Client: The target is an antirestriction protein from Curvibacter, or possibly one domain of it.

Target sequence: MSSASQPLPGTGTVAVHVVPTQHRSTLLSHLFGFPDATHFESLVYNWGQTFIVEGNRDDWEFVRLSNQGLYLFPGRDPARPVRLKIDGSGFDEEMPSHVAGIVVTCVALSYLHQMGSEQAHRHTQKLSDYFVRLQSASQISRALQGLF

Starting binder: SLPPNWDELSVEEIRQLLRDQGIDTEPLDLFVEFLAEVDPALAGAPFSKEARSRYGTLQIFDGDLVIVFPSEEAMDRFVEFRDRRR

Modelled complex:
């Protein structure tokens, strides 16, 4: 049963909040609990180091979504391109750091879910609901197909 | 993307810039309406430092206009406003 309140593609208002550094660990602990909060953060940084082969893969920022989802992105400048490469699948494309961040965050959530976190599963759904509205939705989906 | 001094432009100037780029202007219009409801004194200066620091600012992300909120509370207030109108 689809919601009658859901907007048409490309017509809805997207609302986000960039999380200040001092609030990040409290937010992660609230969302995932200990020790999963620490595992999630480490997974994002580690997969970011693995997949981002050109561009800034440090200086991660946190983005809170209006549906209470979360993703991280590297490099402080969300539009700055990075090159994302996934050796096993042949995916090798340039994209804005926000887009790469969504991919890396999805991977981290998937792994945390496999480790037993139902919150990670719920957050995967929230992030997916957000990124299907983006211009880069198909690129994100193609990158994620190569990982699973 | 918005020009460097976009916050000194009028709402109509920003709307035209967005239309020229093919970007949906609904978030701009809804944000201005939101300000008129929650802080009428700032409704005439929606891009001022005070409006941005308390309620939110505009950015273009991946071809869409988004509102970037200074806090989760500000975002939640906007979402409640948006949902009441839809």
């Amino acid at each position: 049963m689809s919601s009658a309140s859901q907007p048409l593609p490309g017509t809805g208002t997207v609302a986000v909040h960039v999380v200040p550094t001092q609030h990040r660990s409290t937010l992660l602990s609230h969302l995932f609990g200990f020790p999963d909060a620490t595992h999630f953060e480490s997974l994002v940084y580690n997969w970011g180091q693995t997949f981002i082969v050109e561009g800034n893969r440090d200086d991660w920022e946190f983005v809170r979504l209006s549906n209470q989802g979360l993703y991280l992105f590297p490099g402080r400048d969300p539009a700055r391109p990075v090159r994302l490469k996934i050796d096993g699948s042949g995916f090798d494309e340039e994209m804005p750091s926000h887009v790469a961040g969504i991919v890396v965050t999805c991977v981290a959530l998937s792994y945390l879910h496999q480790m037993g976190s139902e919150q990670a599963h719920r957050h995967t759904q929230k992030l997916s609901d957000y990124f299907v509205r983006l211009q880069s939705a198909s690129q994100i989906s193609r990158a994620l197909q190569g990982l699973f | 993307s918005l020009p460097p001094n976009w916050d000194e432009l009028s709402v109509e100037e920003i709307r035209q810039l967005l239309r020229d780029q093919g970007i949906d202007t609904e978030p701009l219009d809804l944000f201005v309406e939101f300000l008129a409801e929650v802080d009428p004194a700032l409704a005439g200066a929606p891009f001022s430092k005070e409006a941005r620091s308390r309620y939110g600012t505009l950015q273009i992300f991946d071809g869409d206009l988004v509102i970037v909120f200074p806090s989760e509370e500000a975002m939640d207030r906007f979402v409640e406003f948006r949902d009441r109108r839809r």

Consultant: Every structure and binding effect here is computed rather than measured.

Client: The first step edits the binder's Val66 to Ile. What happens?

Consultant: Computed binding holds steady, so the starting design remains the current lead. In the binder's second strand, Val66 rests against the target's Val14 and Val16. Ile, similarly branched and hydrophobic, keeps only the Val14 contact, and its extra carbon brings no evident benefit.

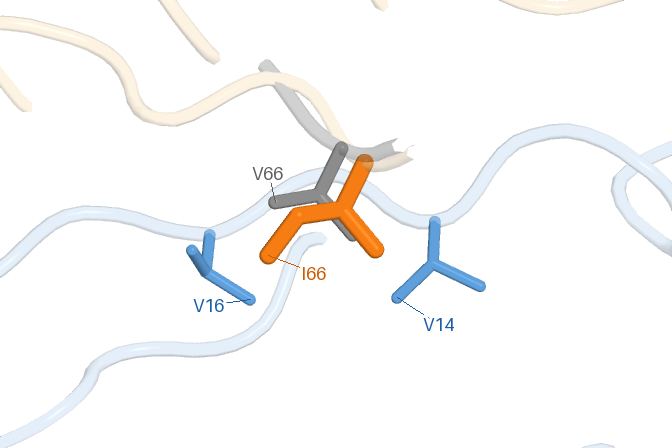
Val66 to Ile beside the target's Val14 and Val16, with the old side chain gray, the new one orange and target residues blue. Only one of the repeated predictions is pictured each time, with dashes for its possible hydrogen bonds; only those that persist from model to model count as bonds in the text.

Client: What about Val66 to Ala together with Glu72 to Arg?

Consultant: Computed binding goes down, and the binder can no longer be placed reliably. Ala offers less surface to the target's valines, while Arg puts a positive charge where Glu72, in the binder's fourth helix, forms a salt bridge with the target's Arg64. Either edit could be responsible, and neither is kept.

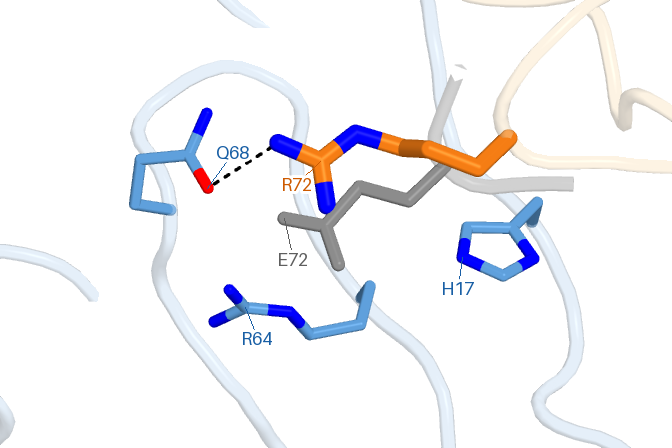
Glu72 to Arg, shown with the target's His17, Arg64 and Gln68.

Client: And Asp24 to Ser?

Consultant: There is no real change in computed binding, and Asp stays. This loop residue only grazes the target's Gly12, and Ser finds no lasting partner. The binder's Leu30 picks up a contact with the target's Thr13, to little apparent effect.

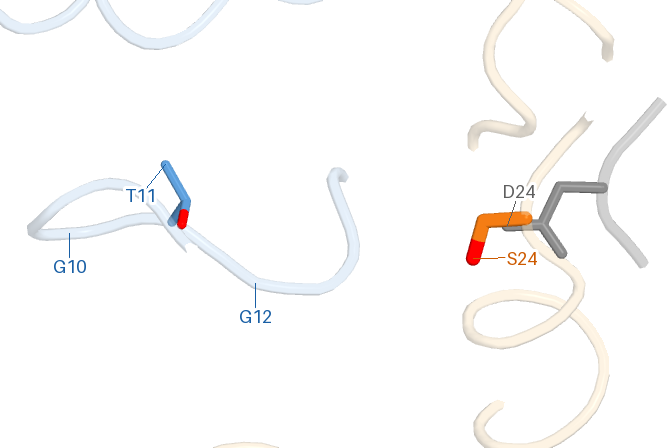
Asp24 to Ser near the target's Gly10, Thr11 and Gly12.

Client: How does Glu72 to Lys fare on its own?

Consultant: Down goes computed binding, with no dependable model of the complex. The likely reason is charge: Glu attracts the target's Arg64, whereas Lys would repel it. The current lead keeps Glu72.

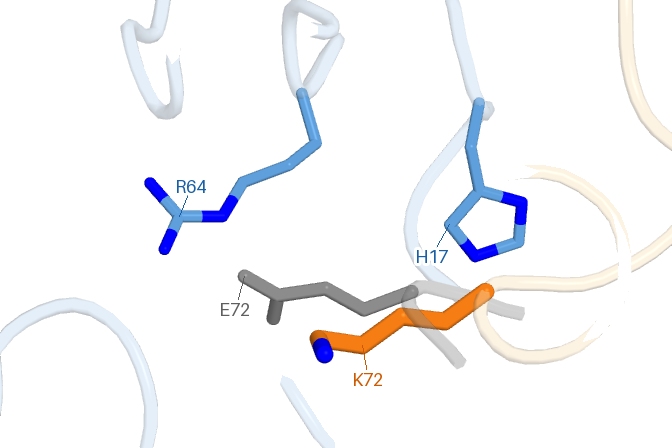
Glu72 to Lys with the target's His17 and Arg64.

Client: Suppose the step is Phe69 to Tyr.

Consultant: Computed binding goes down, so Phe stays. In the binder's second strand, Phe69 leans on the target's Ala15 and uses its backbone to hydrogen-bond with Val16 and His17. Tyr adds only a hydroxyl, which may be hard to accommodate, but the resulting pose is too uncertain to show why.

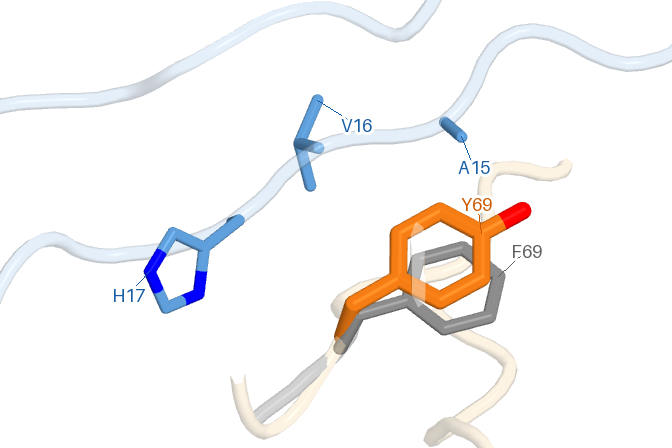
Phe69 to Tyr alongside the target's Ala15, Val16 and His17.

Client: What does Phe61 to Leu do?

Consultant: Computed binding goes up sharply, and this becomes the current lead. From the binder's first strand, Phe61 merely brushes the target's Tyr71, His98, Tyr130 and Leu134. Leu settles against Pro78 and His98 there, suggesting that a smaller, more flexible hydrophobic side chain fits better than a flat ring. The binder's Asp24 and Leu30 also gain contacts, with the target's Pro7 and Thr13 respectively.

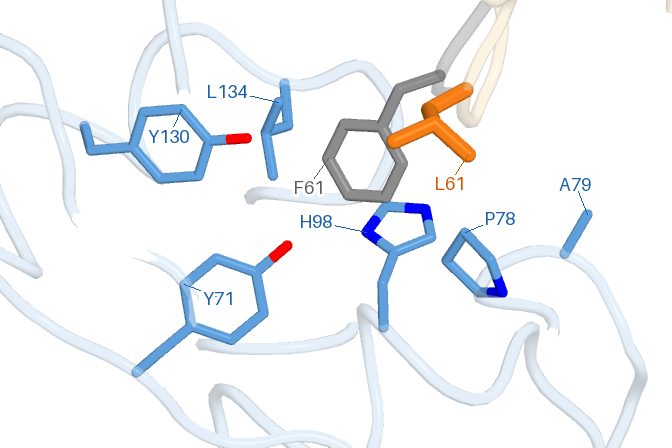
Phe61 to Leu among the target's Tyr71, Pro78, His98, Tyr130 and Leu134.

Client: Next comes Gly63 to Ala with Met75 to Ser.

Consultant: The pair sends computed binding far down and leaves the binder's placement in doubt, so both are dropped. Met75, in the fourth helix, spans the target's Ala15, Val16, His17, Arg64, Leu65 and Ser66, a surface that short, polar Ser could hardly cover. Gly63 only skims the target's Gln135, but Ala might strain its loop. The blame cannot be divided between them.

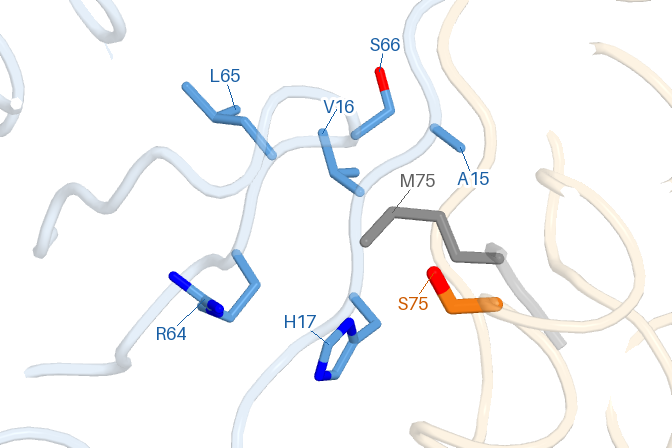
Met75 to Ser facing the target's Ala15 to His17 and Arg64 to Ser66.

Client: And Ile67 to Tyr with Pro70 to Leu?

Consultant: Computed binding again goes down steeply, and no trustworthy pose emerges. Ile67 pairs its backbone with the target's Val14 and Val16, joining strand to strand, while Pro70 lightly meets the target's His17 from the following loop. A bulky ring or the loss of proline's rigidity could upset that pairing. Neither edit is carried forward.

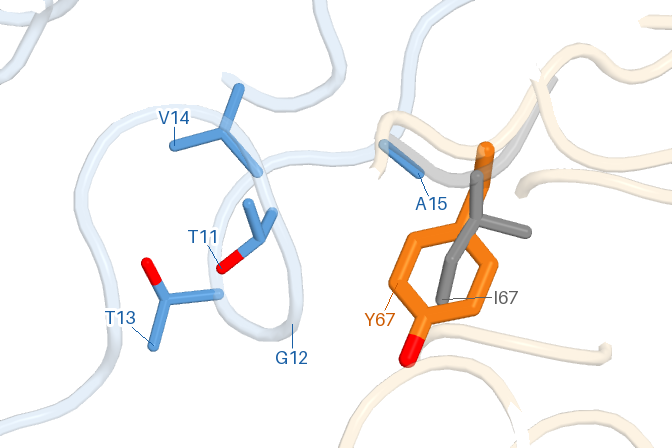
Ile67 to Tyr beside the target's stretch from Thr11 to Ala15.

Client: What if Leu30 goes to Val and Leu61 back to Phe?

Consultant: Computed binding goes down by a wide margin, so both leucines stay. In the second helix, Val30 scarcely reaches the target's Thr13, which Leu rests on. Phe61 keeps the target's Pro78 but loses His98, and the binder's Asp24 leaves the target's Pro7. Given the earlier step at 61, the returning ring probably explains much of this, though Val30 may contribute.

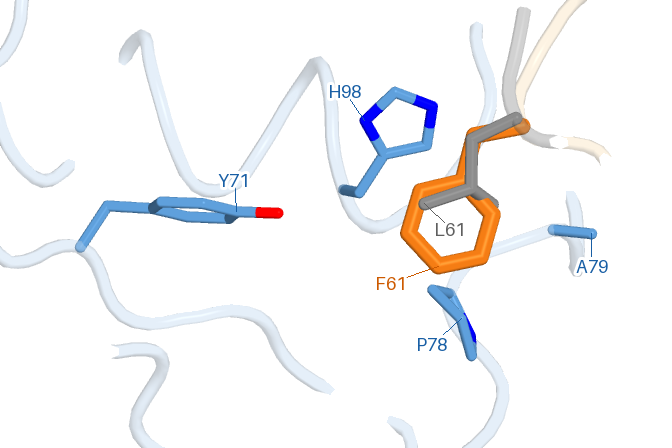
Leu61 to Phe with the target's Tyr71, Pro78, Ala79 and His98.

Client: How about Val32 to Glu?

Consultant: It takes computed binding down and is set aside. Neither side chain at this second-helix position holds a contact with the target. Yet the binder's Asp24, Val66 and Met75 lose the target's Pro7, Val16 and Ala15 respectively. Perhaps the new charge disturbs the binder's own packing and shifts the interface indirectly.

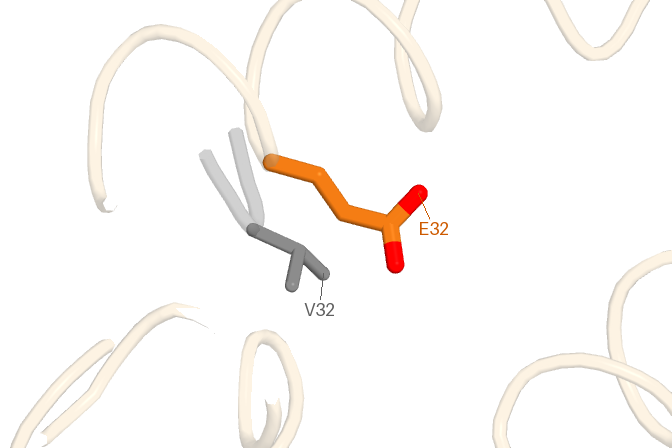
Val32 to Glu, with no target residue close enough to draw.

Client: And Asp76 to Asn?

Consultant: Computed binding goes a long way down, with no reliable placement for the binder, so Asp is retained. Asp76, in the fourth helix, has only a glancing contact with the target's Gln68, which does not explain so large a loss. Since Asn has nearly the same shape, the negative charge may be what matters.

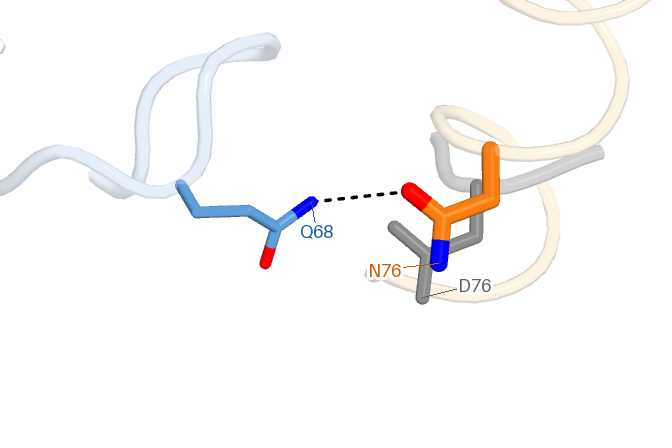
Asp76 to Asn near the target's Gln68.

Client: Now take Val66 to Ile with Ala74 to Val.

Consultant: Computed binding goes up, and both edits join the current lead. Ile66 contacts the target's Val14 and Val16, just as Val does, and position 74, in the fourth helix, stays clear of the target. The binder's Leu61 gains the target's Ala79, while Asp24 loses the target's Pro7. Val74 may firm up the binder internally, since Ile66 alone makes no difference in the starting design. That background differs, however, so neither edit earns sole credit.

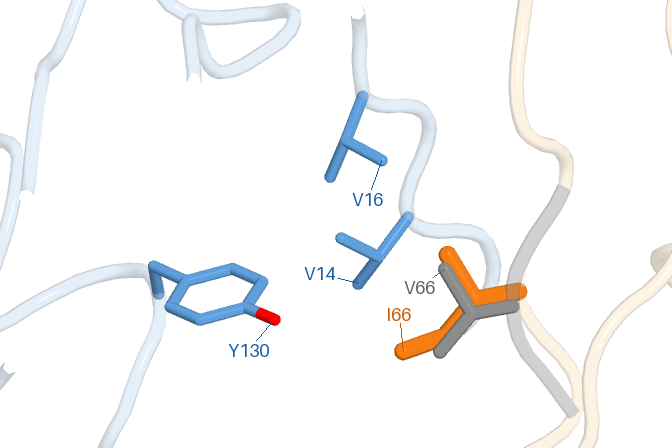
Val66 to Ile with the target's Val14, Val16 and Tyr130.

Client: What comes of Ile14 to Leu and Arg54 to Ala in the binder?

Consultant: Computed binding is essentially unchanged, as is the current lead. These positions, in the first and third helices, do not engage the target before or after. The binder's Asp62 gains contact with the target's Gln135, including a hydrogen bond to its backbone, while Asp64 and Ile66 lose the target's Leu134 and Val16. Those shifts may offset each other.

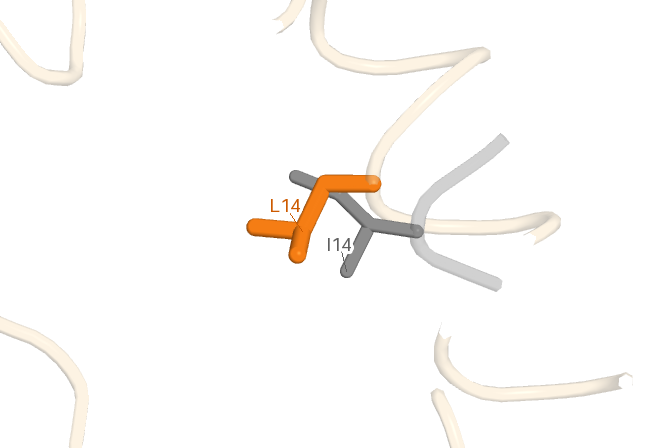
Ile14 to Leu, too far from the target for any of its residues to appear.

Client: What about Glu72 to Gln?

Consultant: With Gln, computed binding goes down. The salt bridge gives way to faint contacts with the target's His17 and Arg64. The binder's Leu61 also loses the target's Ala79, though Asp62 gains the target's Gln135 and Ser136. Gln preserves the size but removes the charge, so this position seems to need an acid, as the Lys and Arg steps also suggest. Glu72 stays.

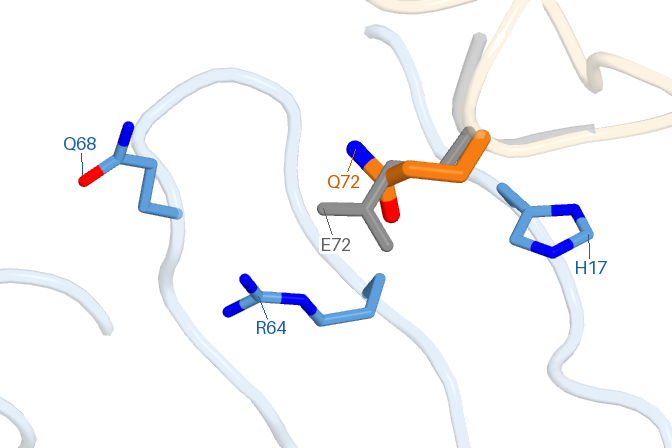
Glu72 to Gln facing the target's His17, Arg64 and Gln68.

Client: And Leu30 to Ala?

Consultant: Computed binding stays about level, and the edit is not adopted. Ala almost loses touch with the target's Thr13, and the binder's Met75 slips off the target's Ala15. The Leu30 contact thus looks dispensable, which further implicates Phe61 in the step that combines it with Val30.

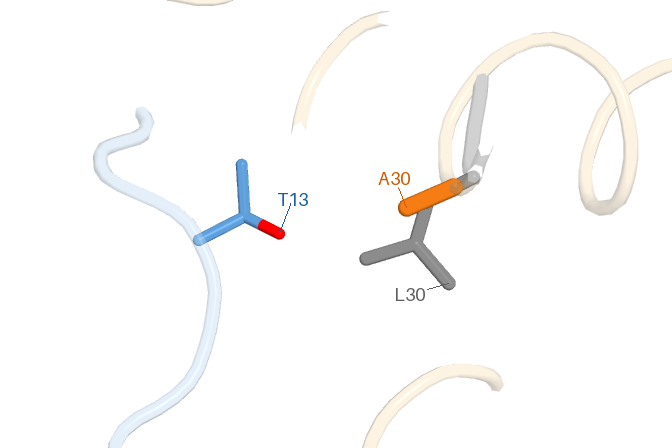
Leu30 to Ala beside the target's Thr13.

Client: How does Phe69 to Tyr do in the current lead?

Consultant: Here too, computed binding goes down, and Phe is kept. This time the complex is well enough defined to show Tyr retaining the contact with the target's Ala15 and the backbone bonds to Val16 and His17. The contacts therefore leave the loss unexplained. A poorly satisfied hydroxyl would fit both results.

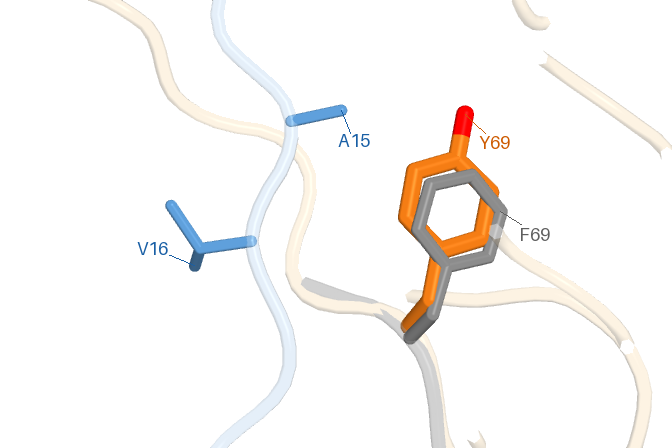
Phe69 to Tyr against the target's Ala15 and Val16.

Client: What happens with Asp64 to Asn?

Consultant: Computed binding goes up, making this the current lead. In the second strand, Asp64 lies against the target's Leu134. Asn instead meets the target's Val14 and hydrogen-bonds to the backbone of Arg133. Its amide can donate to a backbone carbonyl, which charged Asp cannot, and that plausibly accounts for the gain. The binder's Asp62 adds contacts with the target's Leu134 and Gln135, including backbone pairing with the latter, while Leu61 loses the target's Ala79.

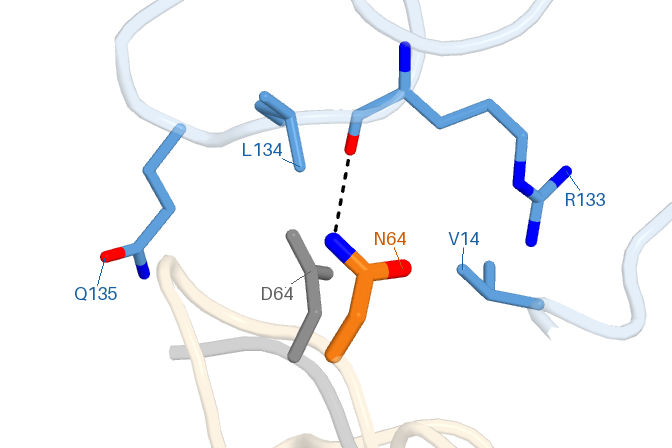
Asp64 to Asn with the target's Val14, Arg133, Leu134 and Gln135.

Client: Which design is best overall?

Consultant: That one, carrying Phe61 to Leu, Asp64 to Asn, Val66 to Ile and Ala74 to Val. Its computed binding is far above the starting design's, and its interface is modelled with confidence.

Final binder: SLPPNWDELSVEEIRQLLRDQGIDTEPLDLFVEFLAEVDPALAGAPFSKEARSRYGTLQILDGNLIIVFPSEEVMDRFVEFRDRRR

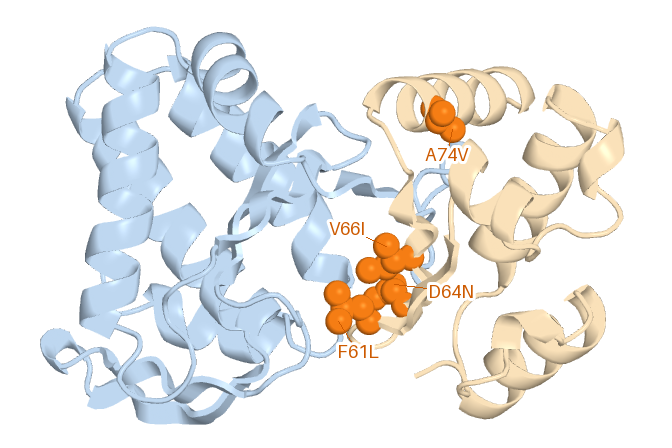
The whole final complex, with the target pale blue, the binder pale orange and side chains that differ from the start as orange spheres.

Client: So what does this target want from a binder?

Consultant: The predictions favor a strand that pairs with the target's Val14 to His17 through the backbones of binder residues 67 and 69. Hydrophobic side chains line it: Val or Ile at 66, Val at 68 and Phe at 69. Nearby, they favor Leu at 61 against the target's Pro78 and His98, and a neutral amide at 64 for the backbone of the target's Arg133. The binder's Asp62 hydrogen-bonds with the target's Gln135 and Ser136, though it is never varied.

On the fourth helix, the predictions favor a negative charge at 72 opposite the target's Arg64, and Asp at 76 for less evident reasons. Met75 covers a broad patch and looks worth preserving, while Val74 is supported only in company with Ile66. Positions 24 and 30 appear more forgiving.

The edits to avoid, by these predictions, are Phe at 61, Tyr at 69, a neutral or positive residue at 72, Asn at 76 and Glu at 32. Ala63 with Ser75, and Tyr67 with Leu70, are disfavored as pairs.